User: The target is a protein adenylyltransferase from Euryarchaeota. Its site spans helices, strands and loops, and the binder is an antibody Fv.

Target sequence: MIQKTQALKPKSSNNKKQIAIDFANSLNNLEIEKIILFGSVARGEDNEDSDIDILIVTFNIGDDLKIEDEIYGKTFDILLKTGEYLSVKMIDSEHYKQYINFSFYKNIEKDGILIG

Starting design: VH: EVQLVESGGGLVQPGGSLRLSCAASGFTVSSSNMNWVRQAPGKGLEWVGEIRSKLRGSTTHYAESVKGRFTISRDDSKNSLYLQMNSLKTEDTAVYYCARGRSEKGKPRENEPRRYPWGQGTTVTVSS VL: DIVMTQTPLSLSVTPGQPASISCKSSQSLLDQYPWIYLNWVLQKPGQSPQRLIYEAKYRASGVPDRFSGSGSGTDFTLKISRVEAEDVGVYYCMQDYDGYTFGQGTKLEIK

This is the structural model for those sequences.
Amino acid sequence: MIQKTQALKPKSSNNKKQIAIDFANSLNNLEIEKIILFGSVARGEDNEDSDIDILIVTFNIGDDLKIEDEIYGKTFDILLKTGEYLSVKMIDSEHYKQYINFSFYKNIEKDGILIG
Amino acid sequence: EVQLVESGGGLVQPGGSLRLSCAASGFTVSSSNMNWVRQAPGKGLEWVGEIRSKLRGSTTHYAESVKGRFTISRDDSKNSLYLQMNSLKTEDTAVYYCARGRSEKGKPRENEPRRYPWGQGTTVTVSS
Amino acid sequence: DIVMTQTPLSLSVTPGQPASISCKSSQSLLDQYPWIYLNWVLQKPGQSPQRLIYEAKYRASGVPDRFSGSGSGTDFTLKISRVEAEDVGVYYCMQDYDGYTFGQGTKLEIK
Repeated sequence: MIQKTQALKPKSSNNKKQIAIDFANSLNNLEIEKIILFGSVARGEDNEDSDIDILIVTFNIGDDLKIEDEIYGKTFDILLKTGEYLSVKMIDSEHYKQYINFSFYKNIEKDGILIG
Repeated sequence: EVQLVESGGGLVQPGGSLRLSCAASGFTVSSSNMNWVRQAPGKGLEWVGEIRSKLRGSTTHYAESVKGRFTISRDDSKNSLYLQMNSLKTEDTAVYYCARGRSEKGKPRENEPRRYPWGQGTTVTVSS
Repeated sequence: DIVMTQTPLSLSVTPGQPASISCKSSQSLLDQYPWIYLNWVLQKPGQSPQRLIYEAKYRASGVPDRFSGSGSGTDFTLKISRVEAEDVGVYYCMQDYDGYTFGQGTKLEIK
């Protein structure tokens, strides 16, 4: 019996990851550099009460202002429909690069999942 | 454009009550933490209190000088913030401003100040 | 409560000369992301307060580049490279880490 890949996924991680992927796909027409799932859901260590942590990296400082109402409108709709809280953080690409060695960004580089 | 307009100021006797309004446009008031700040004549700026965003339960917090006397509320259908002031004292005489705050403490760059202006202010005078 | 201590409290400047205002907080205003919870606010005569600088160093929209901010942690500085008549007013440092707390203000006047 070959056991290279675990076929079973944690139930809460699987559902929360799909919600995050669907959220990221709903943003495809926006000017966003990348969208990263991180935190306990990305690591498969979440429980029913865990937030879905998402980092949106924008190209330039101030680009978040152009999209924030749409982003938070979508996260509110998802909360109403699913009971899941998307904790969205937005940062520009220059800040991400400047602080790449800060522990927050190191953990994202280690454990984050690119979803958009 | 994001704008905040305060109204409801006036002259009131000590021990009286007054309700201030802050009408928001260009953003959904429930999506942000909202603050009241005041300035007594010839004095500096003083924080009065806040109401947190709807996603964080709309909890309220107050400066010690007003706790138990002032109540902050929000009407999402009118996109407006309110300050109910009871048991007013002469030291409550001030210009009152509402201000859009950051949505959550600790989130990177969520609170870009160009979208977080202050209102024009409304004057409350507490005098016999 | 986070205490903000501002110096000087009054400043009289000849037009065209530089000005510098210092602000100290009683605790660090830096978080894990990092974000710096220090703002500079200007109140011009007869006007409502408006934010000049956020995150210690970034100019708000429409603020001239003669204004600059610096510092981190607990020690912060606002500089005006060449003071103009329109710069008169009261300058406040403000933390937004936990509620709002303001410094005492620095009144800038033209000499």

How do they meet?

Expert: All structures and binding outcomes here are computed rather than measured. Numbering is sequential along each chain, without an antibody scheme.

In CDR-H3, heavy-chain Glu104 hydrogen-bonds to target Tyr85, and heavy-chain Pro108 rests on target Lys89. Heavy-chain Glu112 and Arg115 lie against target Leu65, the arginine also forming a salt bridge with target Glu68. In CDR-L1, light-chain Tyr33 contacts target Lys89 and Phe104 and makes backbone hydrogen bonds to target His95 and Tyr105. Light-chain Pro34 meets target Tyr99 and Phe102.

User: What happens with heavy-chain p.Pro108Thr and light-chain p.Pro34Val?

Expert: Predicted binding is reduced. The prolines sit against target Lys89 and the Tyr99/Phe102 pair, respectively, but the variant cannot be placed reliably. Losing their rigid rings may loosen the loops. The start remains the working design.

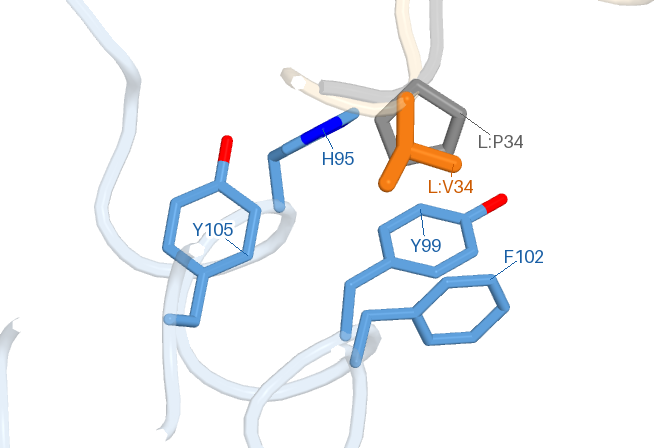
Light-chain p.Pro34Val, with the old side chain gray, the new one orange, and target residues including Tyr99 and Phe102 blue. The close-ups each come from a single predicted structure, whose polar contacts are dashed; the text follows the consensus of the predictions, so the two can differ.

User: And heavy-chain p.Pro108Trp with light-chain p.Tyr33Ser?

Expert: This variant underperforms in silico and is set aside. Its pose is uncertain. Serine is probably too small to replace the tyrosine against target Lys89 and Phe104, and tryptophan may crowd the proline's place, but their effects cannot be separated.

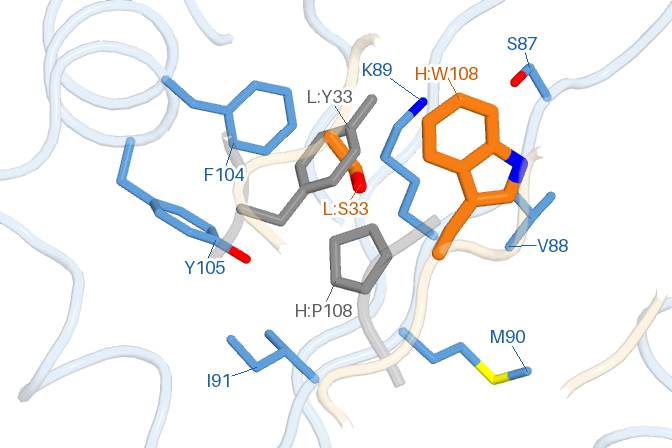
Heavy-chain p.Pro108Trp and light-chain p.Tyr33Ser with target Lys89, Met90 and Phe104.

User: What about heavy-chain p.Arg109Lys with light-chain p.Pro34Leu?

Expert: The pair is predicted to diminish binding, so the start stays. The arginine only grazes target Ile61, Asp92 and His95, whereas the proline lies against two aromatic rings. Leucine may fit those poorly, though there is no dependable pose to show it.

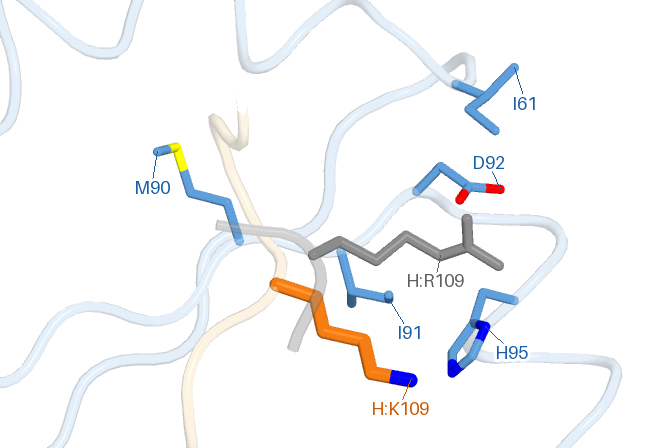
Heavy-chain p.Arg109Lys, laid onto the earlier design's pose, with target Ile61, Asp92 and His95.

User: How do heavy-chain p.Leu55Ile and light-chain p.Tyr33Phe fare?

Expert: Predicted binding is essentially unchanged, and neither is kept. In CDR-H2, leucine brushes target Leu79 and Tyr85, while isoleucine settles against Tyr85. Heavy-chain Glu104 gains a salt bridge with target Lys89. Phenylalanine preserves the light-chain tyrosine's contacts, suggesting that its hydroxyl is dispensable.

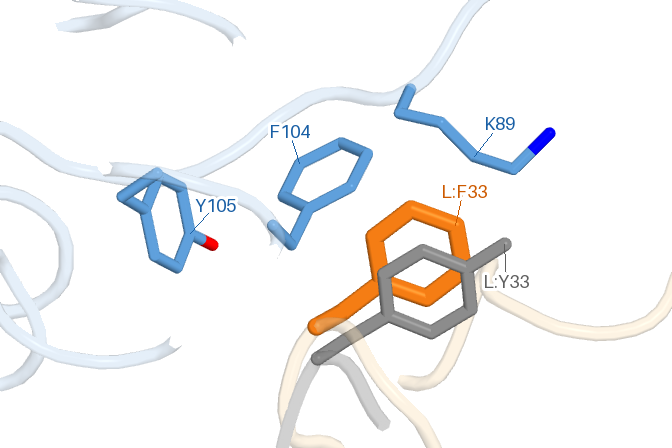
Light-chain p.Tyr33Phe with target Lys89, Phe104 and Tyr105.

User: And light-chain p.Pro34Val with light-chain p.Trp35Ile?

Expert: This is a better predicted binder and becomes the working design. Valine keeps proline's contacts with target Tyr99 and Phe102. Isoleucine reaches target Ile91, whereas tryptophan has no stable partner. That hydrophobic contact may help, although neither substitution is tested alone. Valine's earlier setback may therefore reflect the substitution accompanying it.

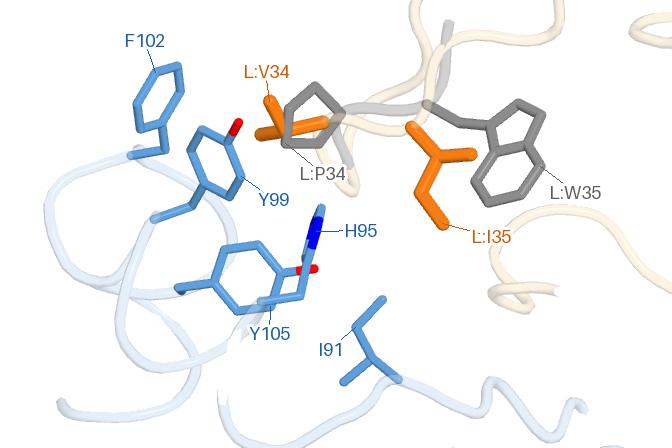
Light-chain p.Pro34Val and p.Trp35Ile with target Ile91, Tyr99 and Phe102.

User: What do heavy-chain p.Arg56Tyr and p.Gly106Trp do?

Expert: They are predicted to diminish binding and are dropped. Beforehand, the CDR-H2 arginine leans on and hydrogen-bonds to target Tyr85, and the CDR-H3 glycine skims target Lys89. The variant gives no trustworthy pose. Tryptophan might crowd the interface or restrict the loop, but either substitution could be responsible.

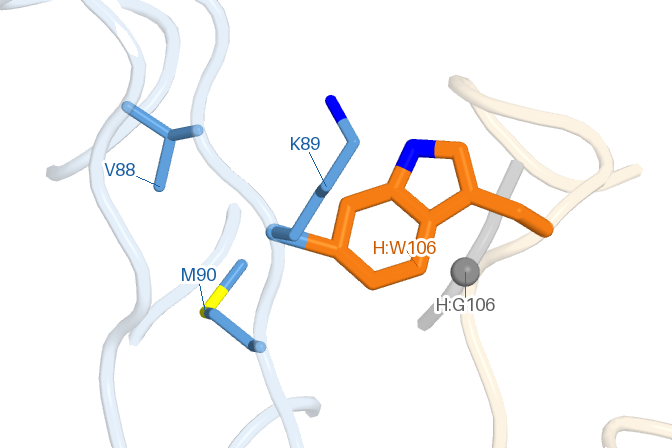
Heavy-chain p.Gly106Trp with target Val88, Lys89 and Met90.

User: What about heavy-chain p.Lys107Val alone?

Expert: Predicted binding is improved, and valine joins the working design. This CDR-H3 lysine has no lasting target contact, and valine only brushes target Met90, so local contacts explain little. The pose shifts, however, bringing heavy-chain Ser31 against target Tyr72. The benefit may come from that repositioning.

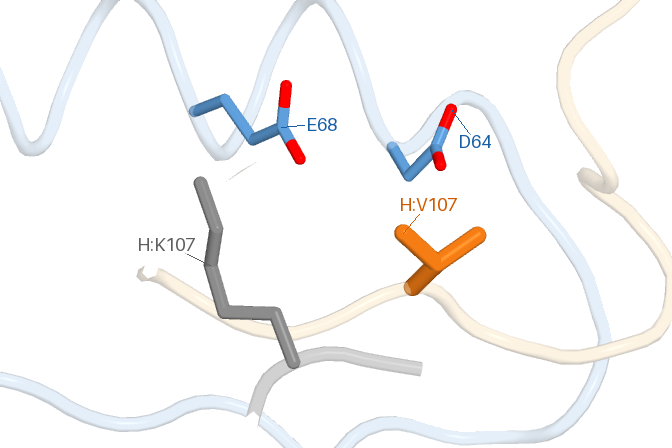
Heavy-chain p.Lys107Val, with the old binder laid onto the new pose, near target Asp64 and Glu68.

User: And heavy-chain p.Gly26Thr with p.Arg56Tyr?

Expert: The result is a poorer predicted binder, which is not kept. Heavy-chain position 26, in CDR-H1, has no steady partner either way. Tyrosine retains arginine's hydrogen bond to target Tyr85 and adds packing there. These contacts do not explain the decline.

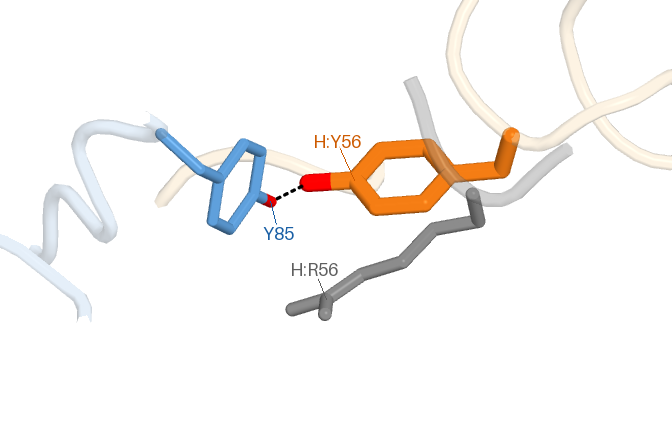
Heavy-chain p.Arg56Tyr beside target Tyr85.

User: How does heavy-chain p.Arg109Lys do by itself?

Expert: Predicted binding stays about level, and arginine remains. In the current pose, it forms salt bridges with target Asp92 and Glu94, plus a backbone hydrogen bond to Asp92. Lysine contacts and pairs with Asp92 only. Meanwhile, heavy-chain Gly106 gains a backbone hydrogen bond with target Met90, and light-chain Ile35 regains contact with target Ile91, perhaps compensating.

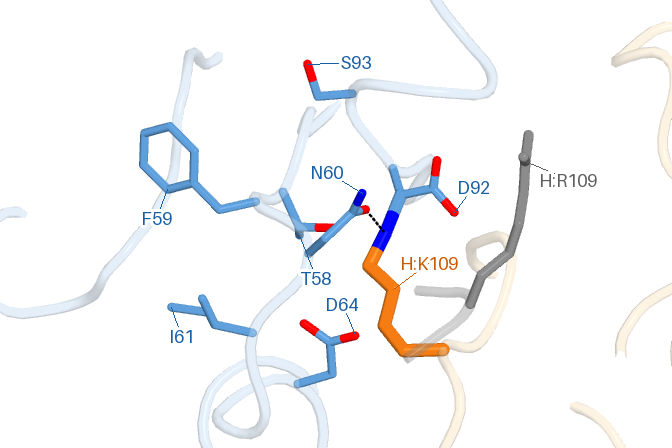
Heavy-chain p.Arg109Lys with target Ile61, Asp64 and Asp92.

User: What follows from heavy-chain p.Ser103Asn and p.Arg115Ile?

Expert: The variant underperforms in silico, so the working design stands. Asparagine meets target Glu68 more fully than serine does, but isoleucine loses arginine's contact with target Leu65. The pose shifts, and heavy-chain Arg100 gains a salt bridge with target Asp69. The lost contact or the movement may outweigh those gains.

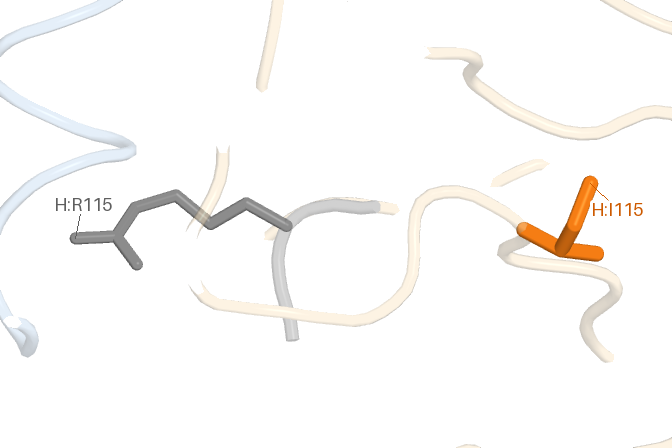
Heavy-chain p.Arg115Ile, with the old binder laid onto the new pose and no target residue close enough to draw.

User: And heavy-chain p.Arg56Ser with light-chain p.Tyr33Gly?

Expert: Predicted binding is greatly reduced, and both are discarded. No reliable pose emerges. Serine may be too short for arginine's hydrogen bond to target Tyr85, while glycine has no side chain to lay against target Lys89 and Phe104. Both chains could thus lose a foothold at once.

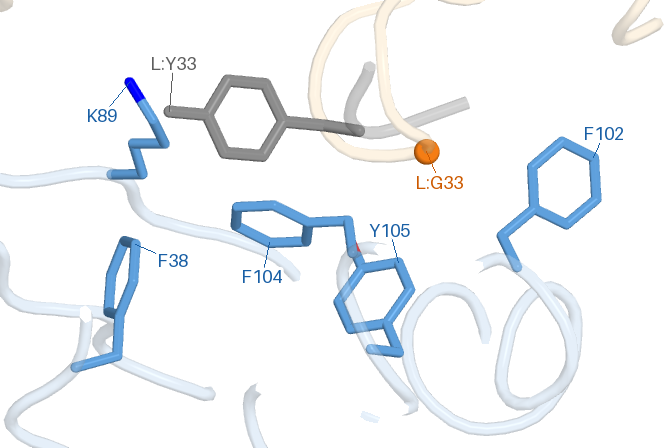
Light-chain p.Tyr33Gly with target Lys89, Phe104 and Tyr105.

User: What about heavy-chain p.Arg109Asn with light-chain p.Tyr33Ile?

Expert: This is a poorer predicted binder and is not carried forward. The pose shifts, and neutral asparagine merely grazes target Asp64, giving up the salt bridges to target Asp92 and Glu94. Isoleucine maintains tyrosine's contacts, so the lost charge is the likelier cause, though it is not isolated.

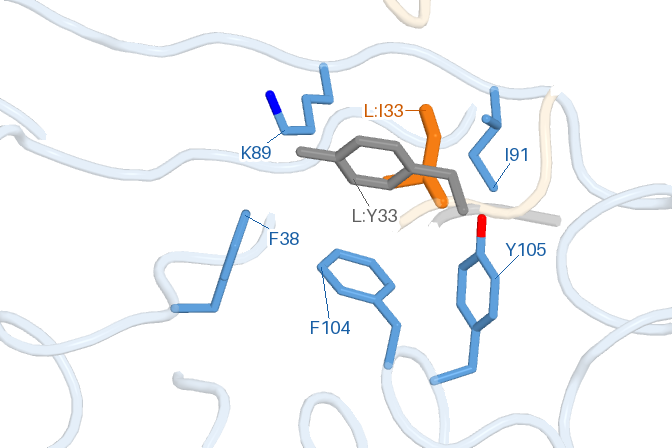
Light-chain p.Tyr33Ile with target Lys89, Phe104 and Tyr105.

User: How do heavy-chain p.Ser53Asn and p.Lys105Phe fare?

Expert: Together they are predicted to boost binding greatly, and both enter the working design. In CDR-H2, asparagine reaches target Tyr72, where serine has no stable contact. In CDR-H3, phenylalanine keeps lysine's contacts with target Ile71 and Val88, adds Tyr72, and forms a backbone-to-backbone hydrogen bond with target Met90. Heavy-chain Leu55 also gains a backbone hydrogen bond to target Tyr72. An aromatic ring plausibly suits this hydrophobic patch better than a charge does, but the credit belongs to the pair.

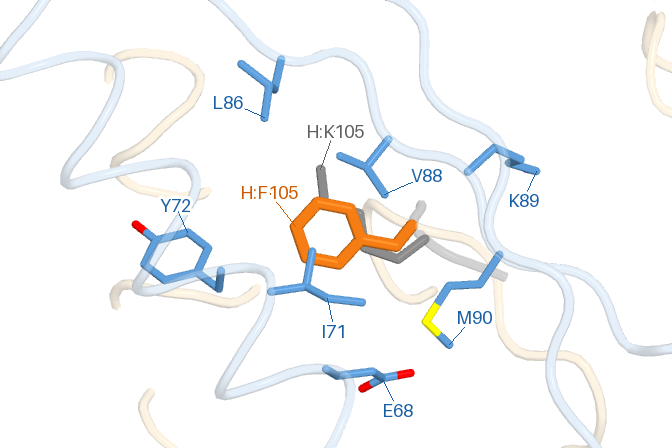
Heavy-chain p.Lys105Phe with target Ile71, Tyr72, Val88 and Met90.

User: And heavy-chain p.Gly106Met with p.Pro108Ile?

Expert: Predicted binding barely moves, so neither is adopted. Glycine skims target Lys89 and Met90, whereas methionine nestles against target Ile67, Glu68 and Met90. Isoleucine trades proline's contact with target Asp64 for a light touch on target Ile61 and Gly62. Heavy-chain Glu104 and Val107 gain backbone hydrogen bonds to target Lys89 and Met90, respectively. However, heavy-chain Asn53 leaves target Tyr72, and light-chain Tyr37 loses its hydrogen bond to target Lys89. Gains and losses appear to cancel.

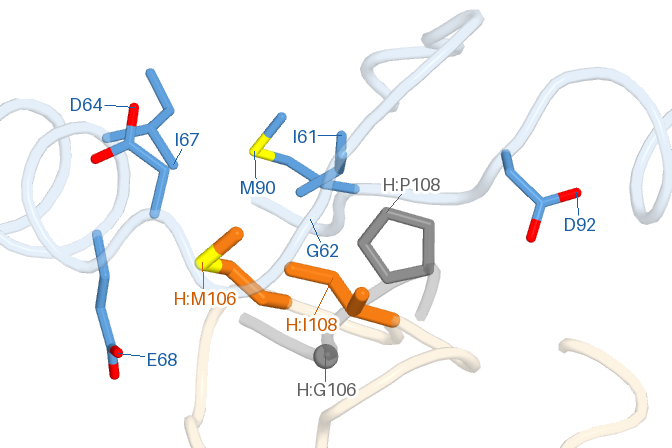
Heavy-chain p.Gly106Met and p.Pro108Ile with target Asp64, Ile67, Glu68 and Met90.

User: Which design comes out best overall?

Expert: It carries light-chain p.Pro34Val and p.Trp35Ile with heavy-chain p.Ser53Asn, p.Lys105Phe and p.Lys107Val. It far outperforms the start in silico, and its interface is modelled with confidence.

Final design: VH: EVQLVESGGGLVQPGGSLRLSCAASGFTVSSSNMNWVRQAPGKGLEWVGEIRNKLRGSTTHYAESVKGRFTISRDDSKNSLYLQMNSLKTEDTAVYYCARGRSEFGVPRENEPRRYPWGQGTTVTVSS VL: DIVMTQTPLSLSVTPGQPASISCKSSQSLLDQYVIIYLNWVLQKPGQSPQRLIYEAKYRASGVPDRFSGSGSGTDFTLKISRVEAEDVGVYYCMQDYDGYTFGQGTKLEIK

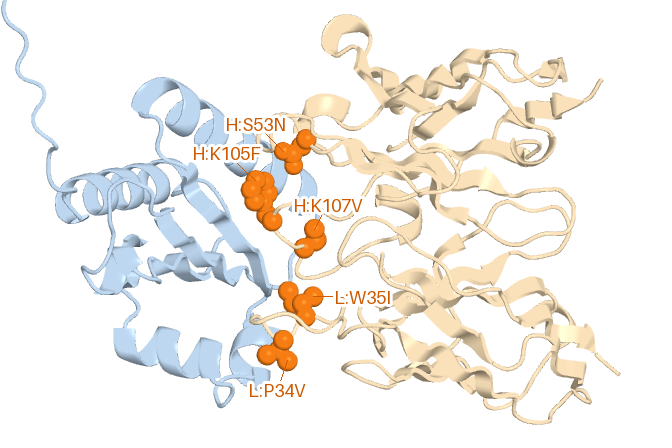
The whole final complex, with the target pale blue, the binder pale orange, and side chains that differ from the start as orange spheres.

User: What does this target want from a binder?

Expert: The predictions favor covering target Ile71, Tyr72 and Val88 with aromatic heavy-chain Phe105, accompanied by Asn53, while heavy-chain Leu55 spans target Tyr72, Thr75, Phe76 and Tyr85. They also prefer valine to lysine at heavy-chain 107. Polar contacts complete this side: a positive charge at heavy-chain 109 faces target Asp92, and heavy-chain Arg56 hydrogen-bonds to target Tyr85.

On the light chain, they favor a bulky residue at 33, tyrosine or phenylalanine, against target Lys89 and Phe104. Nonpolar light-chain Val34 meets target Tyr99 and Phe102 and is favored together with light-chain Ile35. Light-chain Asp31 and Tyr37 give target Lys89 its polar partners.

The predictions discourage very small residues at light-chain 33, tryptophan at heavy-chain 106 or 108, and uncharged replacements for heavy-chain Arg56, Arg109 or Arg115. Each of these cautions rests on paired substitutions, so the blame for any single position remains an inference.